# Nanobody variants against an actinomycete ATPase

The target was a protein from Actinomycetes described as an ATPase, possibly a single domain of it. The site spanned several loops and the neighbouring strands and helices. All structures and binding outcomes here were computed, not measured.

Target sequence: MNGGELSVTTPGEREIVLTRSFDAPRHLVFRALTTPELLKRWLGARGWNLVGCEIDLRVGGRWRFVHRGPDGSEMAHGGVYQEVIEPSRLIYTEMFDNQSYEGESLITQLLVEERGMTTLTSSVLYASQEARDTVLQYPMARGVSQSYERLDTVLADLRNRQGDTT

Starting nanobody: QVQLQESGGGLEQPGGSLRLSCATSGVTSRISVAGWYRQAPGKQRELVATFVEGFGEFYADFVEGRFTISRDNAKNTVYLQMNGLRPEDTAVYYCHARQRDSVLKRFVDYWGQGTQVTVSS

Predicted starting complex, target first:
């Protein structure tokens, strides 16, 4: 079964939580979240490509992504890893170069595997309710779903390569 | 002071195309949000398409792939390419921008005067 349905919830006043299941073991999902070559294959809404991707995957390591859109414009964001527990959890800060809301966000990604399926929960904690509400004004679920559909393809490819080594 | 000026509206037949332009001036820093809203008679203003730094481009569901937002940062201009026009697209189209005001220490929304788009029935 290819990927689950994206769920977007707001359990706290400063949070947006995105949940999606993937048909892959969590070590493959973790690798796809943390490997620049893999990220360049799947991350981005339709028409946006990840053209810069730097990851120093350790506590205190920095990350930075640069995206290029269909009109050639670029946008960039980055932050610092606060926790790296392979293959199950990442915590990192995020700031965009030209944000439309105040303050830094904190992202927690949790991977839970059951029966060969991995559920990814991405919790974004904004600096204020006002910042969170600004983000909610835009219908972001479509772009995230497009990105995760590309991730399904990357994960299927990775599973096929692993199967080839039996 | 940020100012927005729309152009490119007019009368078109169903299935036709229009390209809206919004020139921005008075900008002291990069604009964080830029996009297009529309308002038909007797209706509330509604989002058509917008670019949001950090999140990319967003389109209302009624666009159905017919419209494309783009930017030319060298000209400080935002465009809306409108294809496959329908009578229900008839409205005043407003350019929108959002920028942080360093004196007020808050984000401020700016609006253009609007440009009329009319699609014959």
């Amino acid at each position: 079964m290819n990927g689950g349905e994206l769920s977007v919830t707001t359990p706290g006043e400063r949070e947006i939580v995105l949940t999606r299941s993937f048909d892959a073991p969590r070590h493959l999902v973790f690798r796809a979240l943390t490997t620049p070559e893999l990220l360049k294959r799947w991350l981005g809404a339709r028409g946006w490509n990840l053209v810069g991707c730097e990851i120093d995957l350790r506590v205190g390591g920095r990350w930075r992504f640069v995206h290029r859109g269909p009109d050639g414009s670029e946008m960039a964001h980055g932050g610092v890893y606060q926790e790296v527990i392979e293959p199950s959890r990442l915590i990192y800060t995020e700031m965009f170069d030209n944000q439309s809301y105040e303050g830094e966000s904190l992202i927690t990604q949790l991977l839970v595997e059951e029966r060969g399926m991995t559920t990814l929960t991405s919790s974004v904690l904004y600096a204020s309710q006002e910042a969170r509400d600004t983000v909610l004004q835009y219908p972001m679920a479509r772009g995230v779903s497009q990105s995760y559909e590309r991730l399904d393809t990357v994960l299927a490819d990775l599973r096929n390569r692993q199967g080839d080594t039996t | 002071q940020v100012q927005l000026q729309e152009s490119g509206g007019g009368l078109e037949q169903p299935g036709g195309s229009l390209r809206l332009s919004c020139a921005t001036s008075g900008v002291t820093s990069r604009i964080s949000v830029a996009g297009w809203y529309r308002q038909a008679p007797g209706k509330q203003r509604e989002l058509v398409a917008t670019f949001v730094e950090g999140f990319g481009e967003f389109y209302a569901d009624f666009v159905e792939g017919r419209f494309t937002i783009s930017r030319d940062n060298a000209k400080n201009t935002v465009y809306l390419q409108m294809n496959g026009l329908r009578p229900e697209d008839t409205a005043v189209y407003y350019c929108h921008a959002r920028q942080r005001d360093s004196v007020l220490k808050r984000f401020v929304d700016y609006w253009g005067q609007g440009t009329q788009v009319t699609v014959s029935s």

Numbering runs sequentially along each chain, not by an antibody scheme. Every swap was made in the binder, on the best design so far (the incumbent). The starting nanobody could not be placed reliably on the target.

## 1. G56Y

Gly56 in CDR2 had no side chain and no dependable contacts. With tyrosine there, predicted affinity rose. A defined pose emerged in which Tyr56 grazed the target's Trp48, although so light a touch hardly explained the gain. This variant became the incumbent.

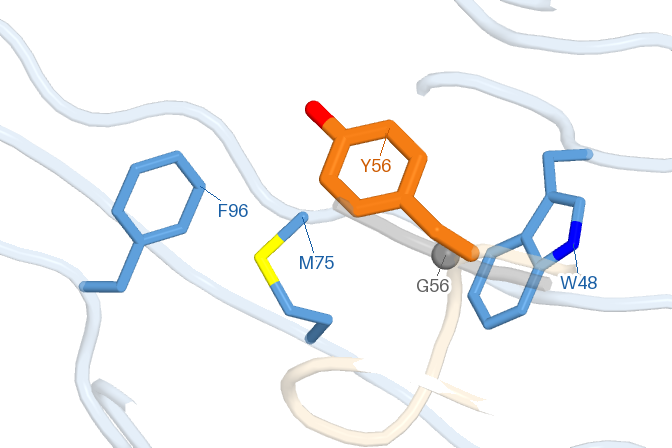
G56Y near the target's Trp48, Met75 and Phe96, with the old side chain gray, the new one orange and target residues blue. Dashes in these pictures mark polar contacts in a single prediction; the text goes by what most predictions agree on, which may be fewer bonds.

## 2. I31T/F55L

Ile31 in CDR1 made a backbone hydrogen bond to the target's Asn98. Phe55 in CDR2 packed against target Trp48 and Met75, its backbone hydrogen-bonding to Trp48. The variant ranked worse. Thr31 only brushed Asn98, and Leu55 moved to target Val135. New hydrogen bonds from binder Arg30 to target Glu74 and Asn98 apparently did not compensate.

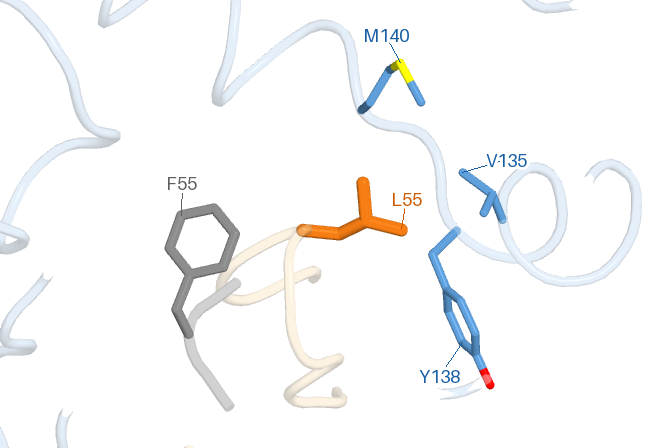
F55L by target Val135, Tyr138 and Met140, with the old binder laid onto the new pose.

## 3. R30K/E53Y/F55G/Y56G

Arg30 in CDR1 rested on the target's Asn98, and Glu53 in CDR2 on its Phe96, Asn98 and Gln99. Phe55 and Tyr56 met target Trp48. Predicted affinity fell, and the pose became uncertain. Two adjacent glycines may have stripped away packing and loosened CDR2, but no swap was isolated.

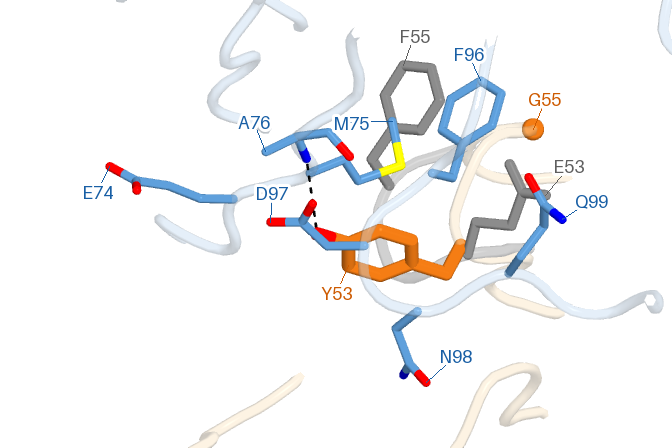
E53Y and F55G near target Met75, Phe96, Asn98 and Gln99.

## 4. S32R/F107Y

Ser32 in CDR1 hydrogen-bonded to the target's Asn98 and Gln99 backbone. Phe107 in CDR3 lay along the same target loop, from Gln99 to Glu102. This pair ranked far worse and gave no reliable pose. Arginine may have been too bulky for serine's place, or tyrosine's hydroxyl poorly accommodated.

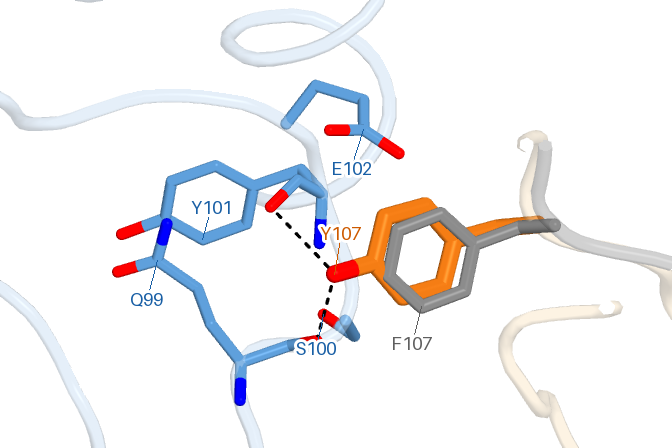
F107Y beside target Gln99, Ser100, Tyr101 and Glu102.

## 5. R100G/F107M

Arg100 in CDR3 formed a salt bridge with the target's Glu102, at the end of the stretch Phe107 covered. Predicted affinity fell sharply. The binder could no longer be placed, perhaps because a charge pair and a flat packing surface disappeared together.

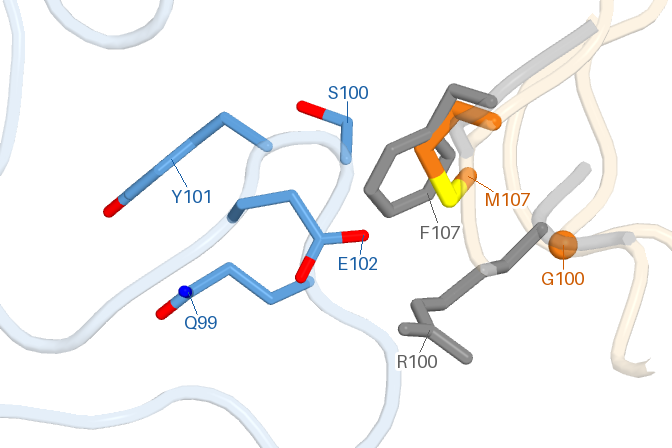
F107M and R100G overlaid on the incumbent's pose, by target Gln99 through Glu102.

## 6. R30K/F58W

Arg30 leaned on the target's Asn98, while Phe58 in CDR2 covered its Tyr138, Pro139 and Met140. Both swaps kept their chemical class, yet the variant ranked worse, with an uncertain pose. Tryptophan may have crowded that patch, though lysine could also have been responsible.

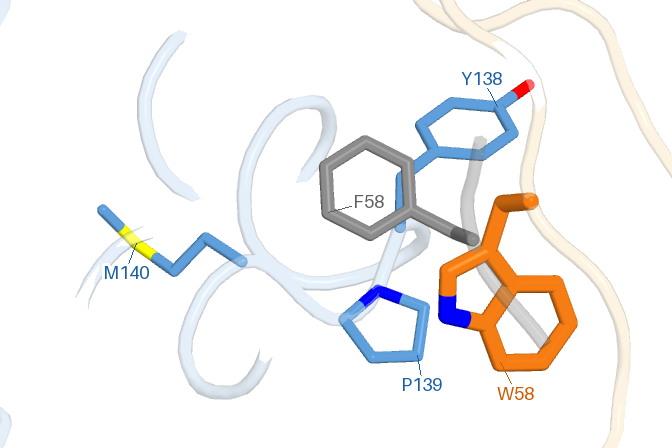
F58W against target Tyr138, Pro139 and Met140.

## 7. I31P

Ile31 reached the target's Asn98 through a backbone hydrogen bond. Proline left predicted affinity about level, and the incumbent stayed. Pro31 merely skimmed Asn98; binder Tyr56 gained target Gly44, while binder Arg30 and Glu53 each lost a packing contact. The hydrogen bond seemed dispensable.

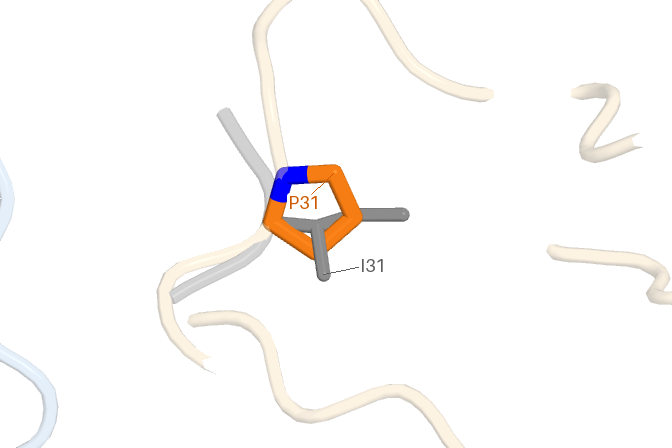
I31P, with no target residue near enough to be drawn.

## 8. R30I/V52A/Y59H/F107N

Arg30 contacted the target's Asn98, and Phe107 its Gln99–Glu102 loop. In CDR2, Val52 packed against target Tyr138, and Tyr59 grazed target Pro139 and Arg142. The variant ranked far worse. No dependable pose remained, plausibly because alanine and asparagine thinned the nonpolar packing on two separate patches.

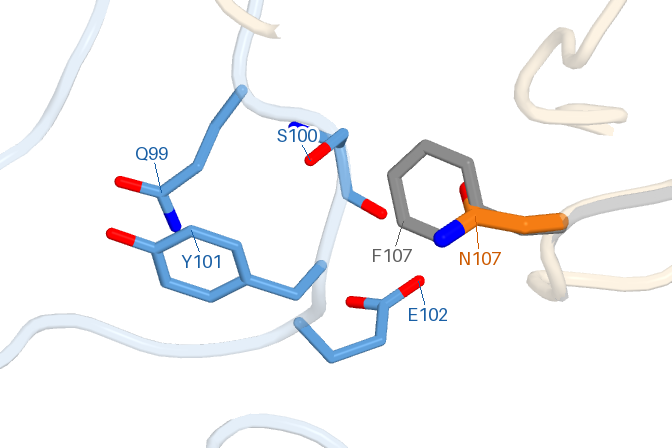
F107N overlaid on the incumbent's pose, beside target Gln99 through Glu102.

## 9. F55L/F107P

These two phenylalanines met different target patches: Phe55 lay on Trp48 and Met75, and Phe107 on Gln99 through Glu102. Replacing both brought a large fall in predicted affinity and left the pose unresolved. Proline offers little reach and may have distorted CDR3, though its effect was not separated from leucine's.

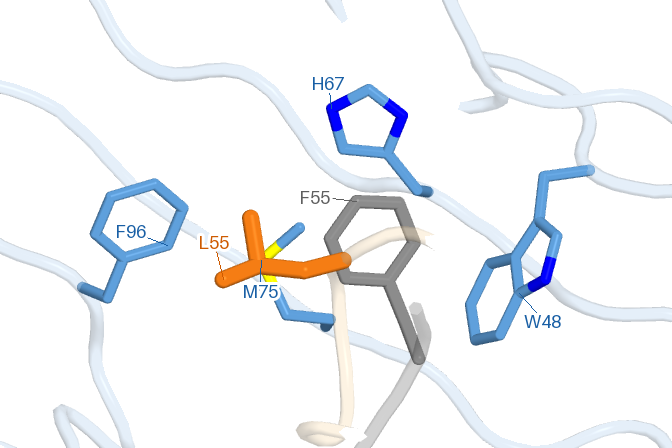
F55L overlaid on the incumbent's pose, near target Trp48, His67, Met75 and Phe96.

## 10. S32A

Ser32 hydrogen-bonded to the target's Asn98 and Gln99 backbone and packed against its Ser100. Alanine ranked worse. It kept the Ser100 contact but lost both bonds. Since the swap removed only a hydroxyl, those bonds probably helped hold this pose.

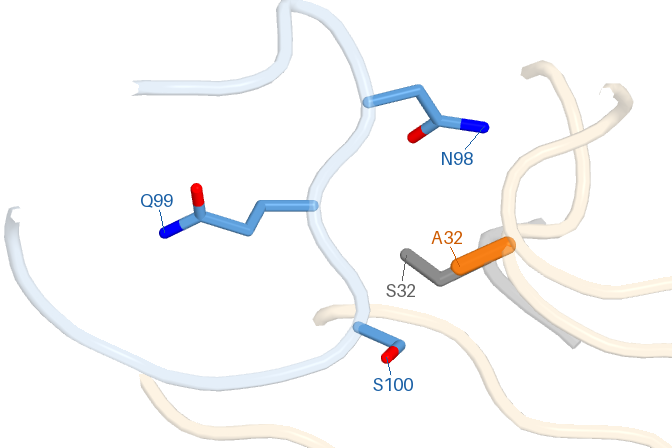
S32A next to target Asn98, Gln99 and Ser100.

## 11. R98Q

The binder's Arg98, in CDR3, hydrogen-bonded to the backbone of the target's Ser100. Predicted affinity fell steeply with glutamine, and the pose lost definition. Glutamine can also donate hydrogen bonds, so arginine's reach or charge was probably what mattered.

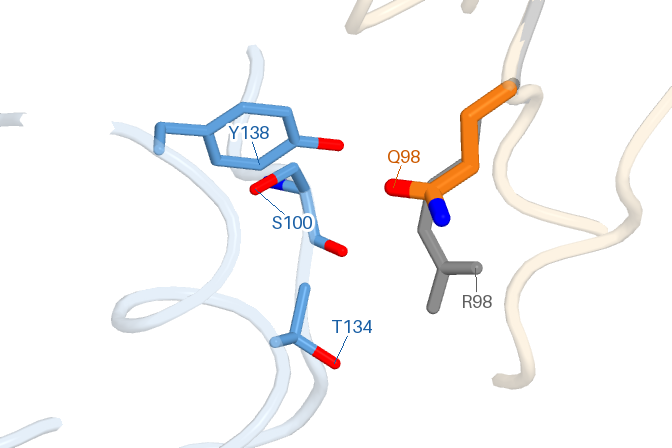
R98Q overlaid on the incumbent's pose, near target Ser100, Thr134 and Tyr138.

## 12. R30Y/S32T/E53G/F55K

Arg30, Ser32 and Glu53 all touched the target's Asn98, and Phe55 sat on its Trp48 and Met75. The combination ranked far worse and could not be docked reliably. Disturbing three contacts to one target residue while putting a charge by a nonpolar patch offered several possible causes.

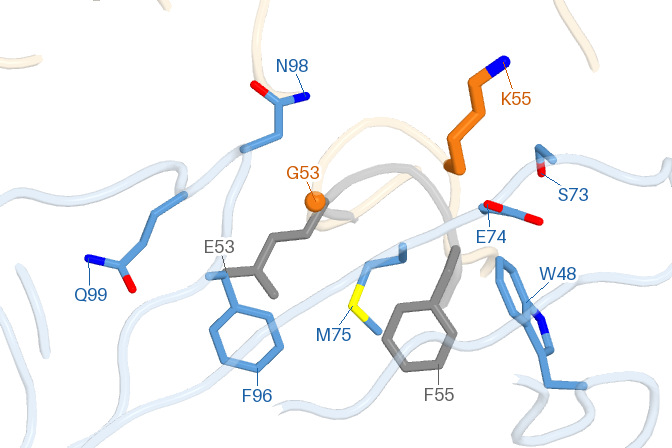
E53G and F55K near target Trp48, Met75, Phe96 and Asn98.

## 13. E53Y/F55L/F58M/F107L

Glu53 packed against the target's Phe96, Asn98 and Gln99, and Phe55 against its Trp48 and Met75. Phe58 covered target Tyr138 through Met140, and Phe107 target Gln99 through Glu102. Predicted affinity rose, making this the incumbent.

The pose shifted. Tyr53 met target Asn98, Leu55 kept Met75, and Met58 lay along Gln137 through Pro139. Leu107 covered target Ser100 through Glu102 and added a backbone hydrogen bond to Glu102, while binder Ser32 lost both of its bonds. Retaining nonpolar bulk on each patch may have allowed the rearrangement. No single swap could be credited, and E53Y and F55L had both appeared in poorer variants.

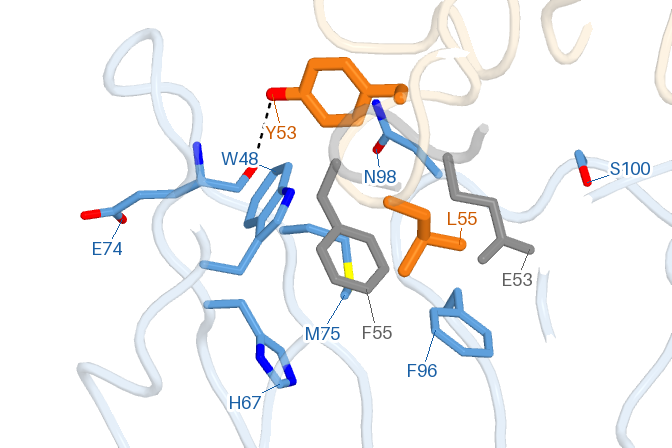
E53Y and F55L near target Trp48, Met75, Phe96 and Asn98.

## 14. R30Y/I31T/Y53R/G54P

Arg30 now only brushed the target's Asn98, which Ile31 hydrogen-bonded through its backbone and Tyr53 packed against. Gly54 in CDR2 grazed target Trp48. The result ranked far worse, without a trustworthy pose. Proline may have forbidden a backbone shape that glycine allowed, but the other swaps confounded this reading.

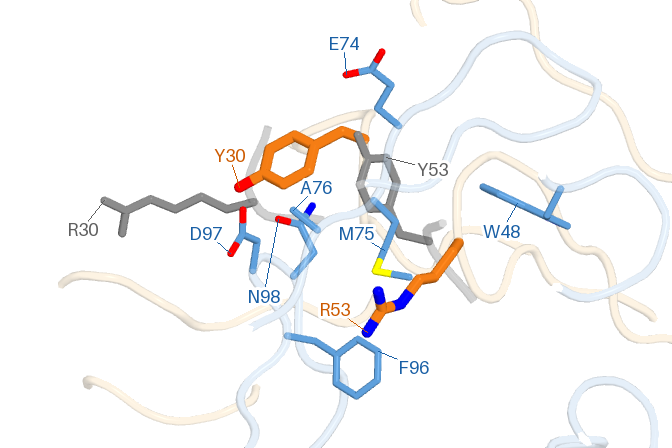
Y53R and R30Y overlaid on the incumbent's pose, near target Glu74, Met75, Phe96 and Asn98.

## 15. Y53T/R98L

Tyr53 rested on the target's Asn98, and the binder's Arg98 still bonded to the target's Ser100 backbone. Predicted affinity fell a long way, and placement became unreliable. Leucine's side chain cannot make that bond, which fitted the R98Q result, although Y53T may have contributed.

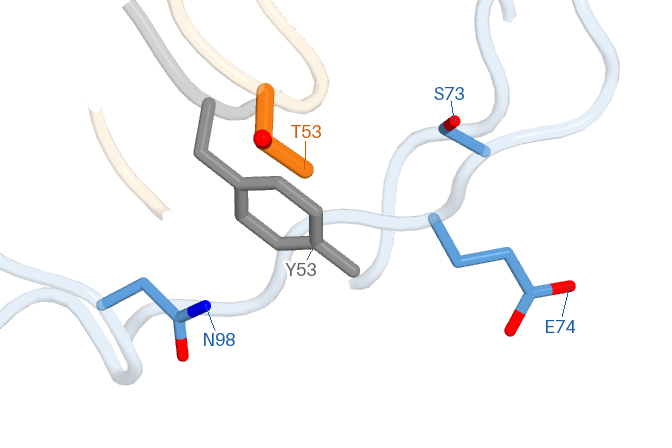
Y53T overlaid on the incumbent's pose, by target Ser73, Glu74 and Asn98.

## 16. L55Y/L107F

Leu55 touched the target's Met75. Leu107 covered its Ser100 through Glu102, with a backbone hydrogen bond to Glu102. The variant ranked better and became the incumbent.

The pose moved again. Tyr55 packed against target Ser73, and Phe107 spanned Gln99 through Glu102 without the backbone bond. Binder Ser32 regained both hydrogen bonds, and binder Val33 reached target Tyr138. Binder Tyr53 left Asn98, and binder Arg71 lost its salt bridge to target Asp71 and hydrogen bond to Ser73. The broader ring at 107 may have reseated the target loop, but the swaps were not tested separately.

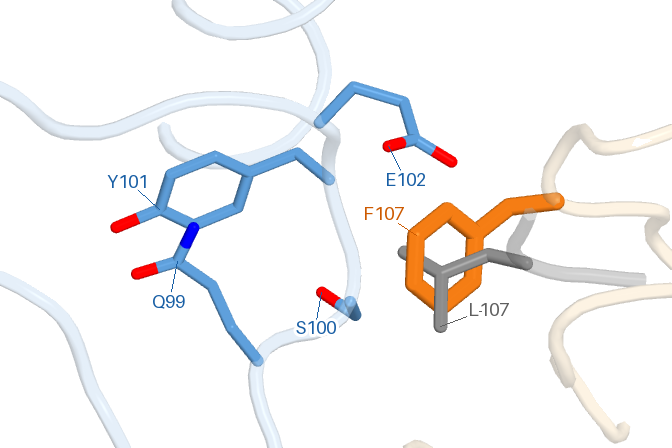
L107F along target Gln99, Ser100, Tyr101 and Glu102.

## 17. E57F

Glu57 in CDR2 made only glancing contact with the target's Trp48. Phenylalanine ranked far worse, even though it packed against target Trp48, Pro70 and Asp71. The added contacts did not explain the loss.

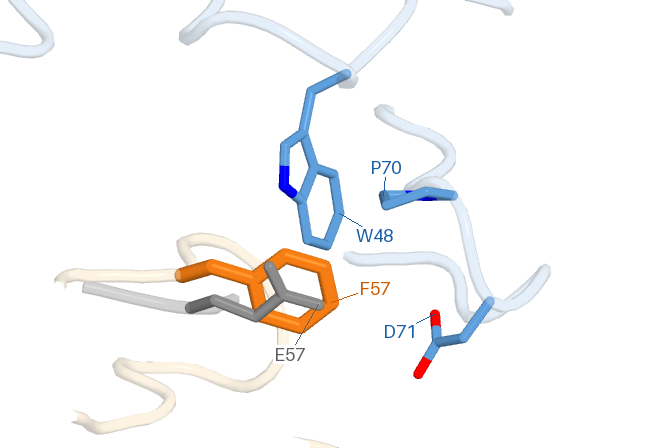
E57F by target Trp48, Pro70 and Asp71.

## 18. F107N

Phe107 again lay across the target's Gln99 through Glu102. Predicted affinity fell sharply with asparagine, and no reliable pose survived. This lone swap suggested that a small polar amide could not replace the ring's broad packing surface.

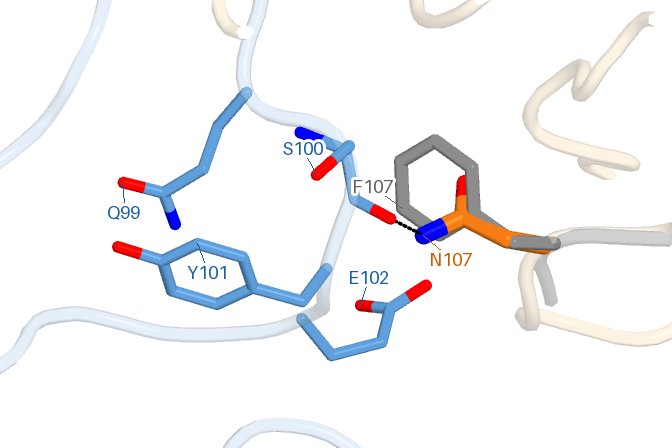
F107N beside target Gln99, Ser100, Tyr101 and Glu102.

## The best design and what the target wants

Variant 16 was best overall, ranking far above the start with a confidently predicted interface. It carried E53Y/F55Y/G56Y/F58M.

Final nanobody: QVQLQESGGGLEQPGGSLRLSCATSGVTSRISVAGWYRQAPGKQRELVATFVYGYYEMYADFVEGRFTISRDNAKNTVYLQMNGLRPEDTAVYYCHARQRDSVLKRFVDYWGQGTQVTVSS

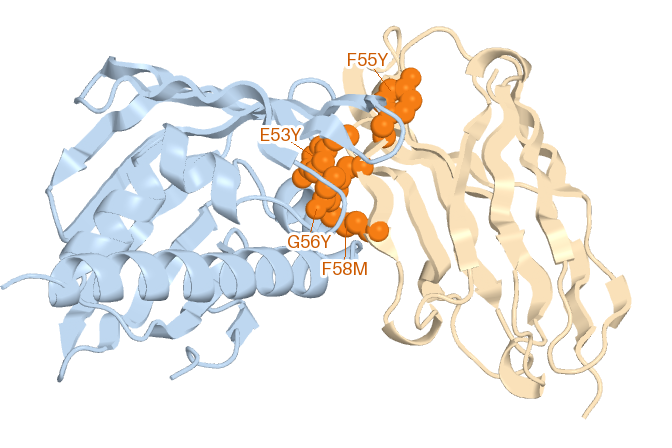
The final complex, with the target pale blue, the binder pale orange and side chains differing from the start as orange spheres.

The predictions favored a firm hold on the target's Asn98–Glu102 loop. Single swaps supported a small hydroxyl at binder position 32, arginine at 98 and phenylalanine at 107, where leucine was tolerated in one combination. Binder Arg100 added a salt bridge to target Glu102, but was never tested alone.

Elsewhere, the predictions favored aromatic and nonpolar cover. Binder Tyr56, the only individually demonstrated gain, ended against target Ala45, Trp48 and Met75. Binder Tyr53 covered target Met75, Phe96 and Gln99, and binder Tyr55 met target Ser73. The target's Tyr138 was surrounded by binder Val33, Leu47, Thr50, Val52 and Met58, with framework Asp61 pairing with target Arg142 nearby.

The predictions argued against removing the binder's Ser32 hydroxyl, replacing its Arg98, putting a small polar residue at 107, or exchanging its Glu57 for phenylalanine merely to add contact.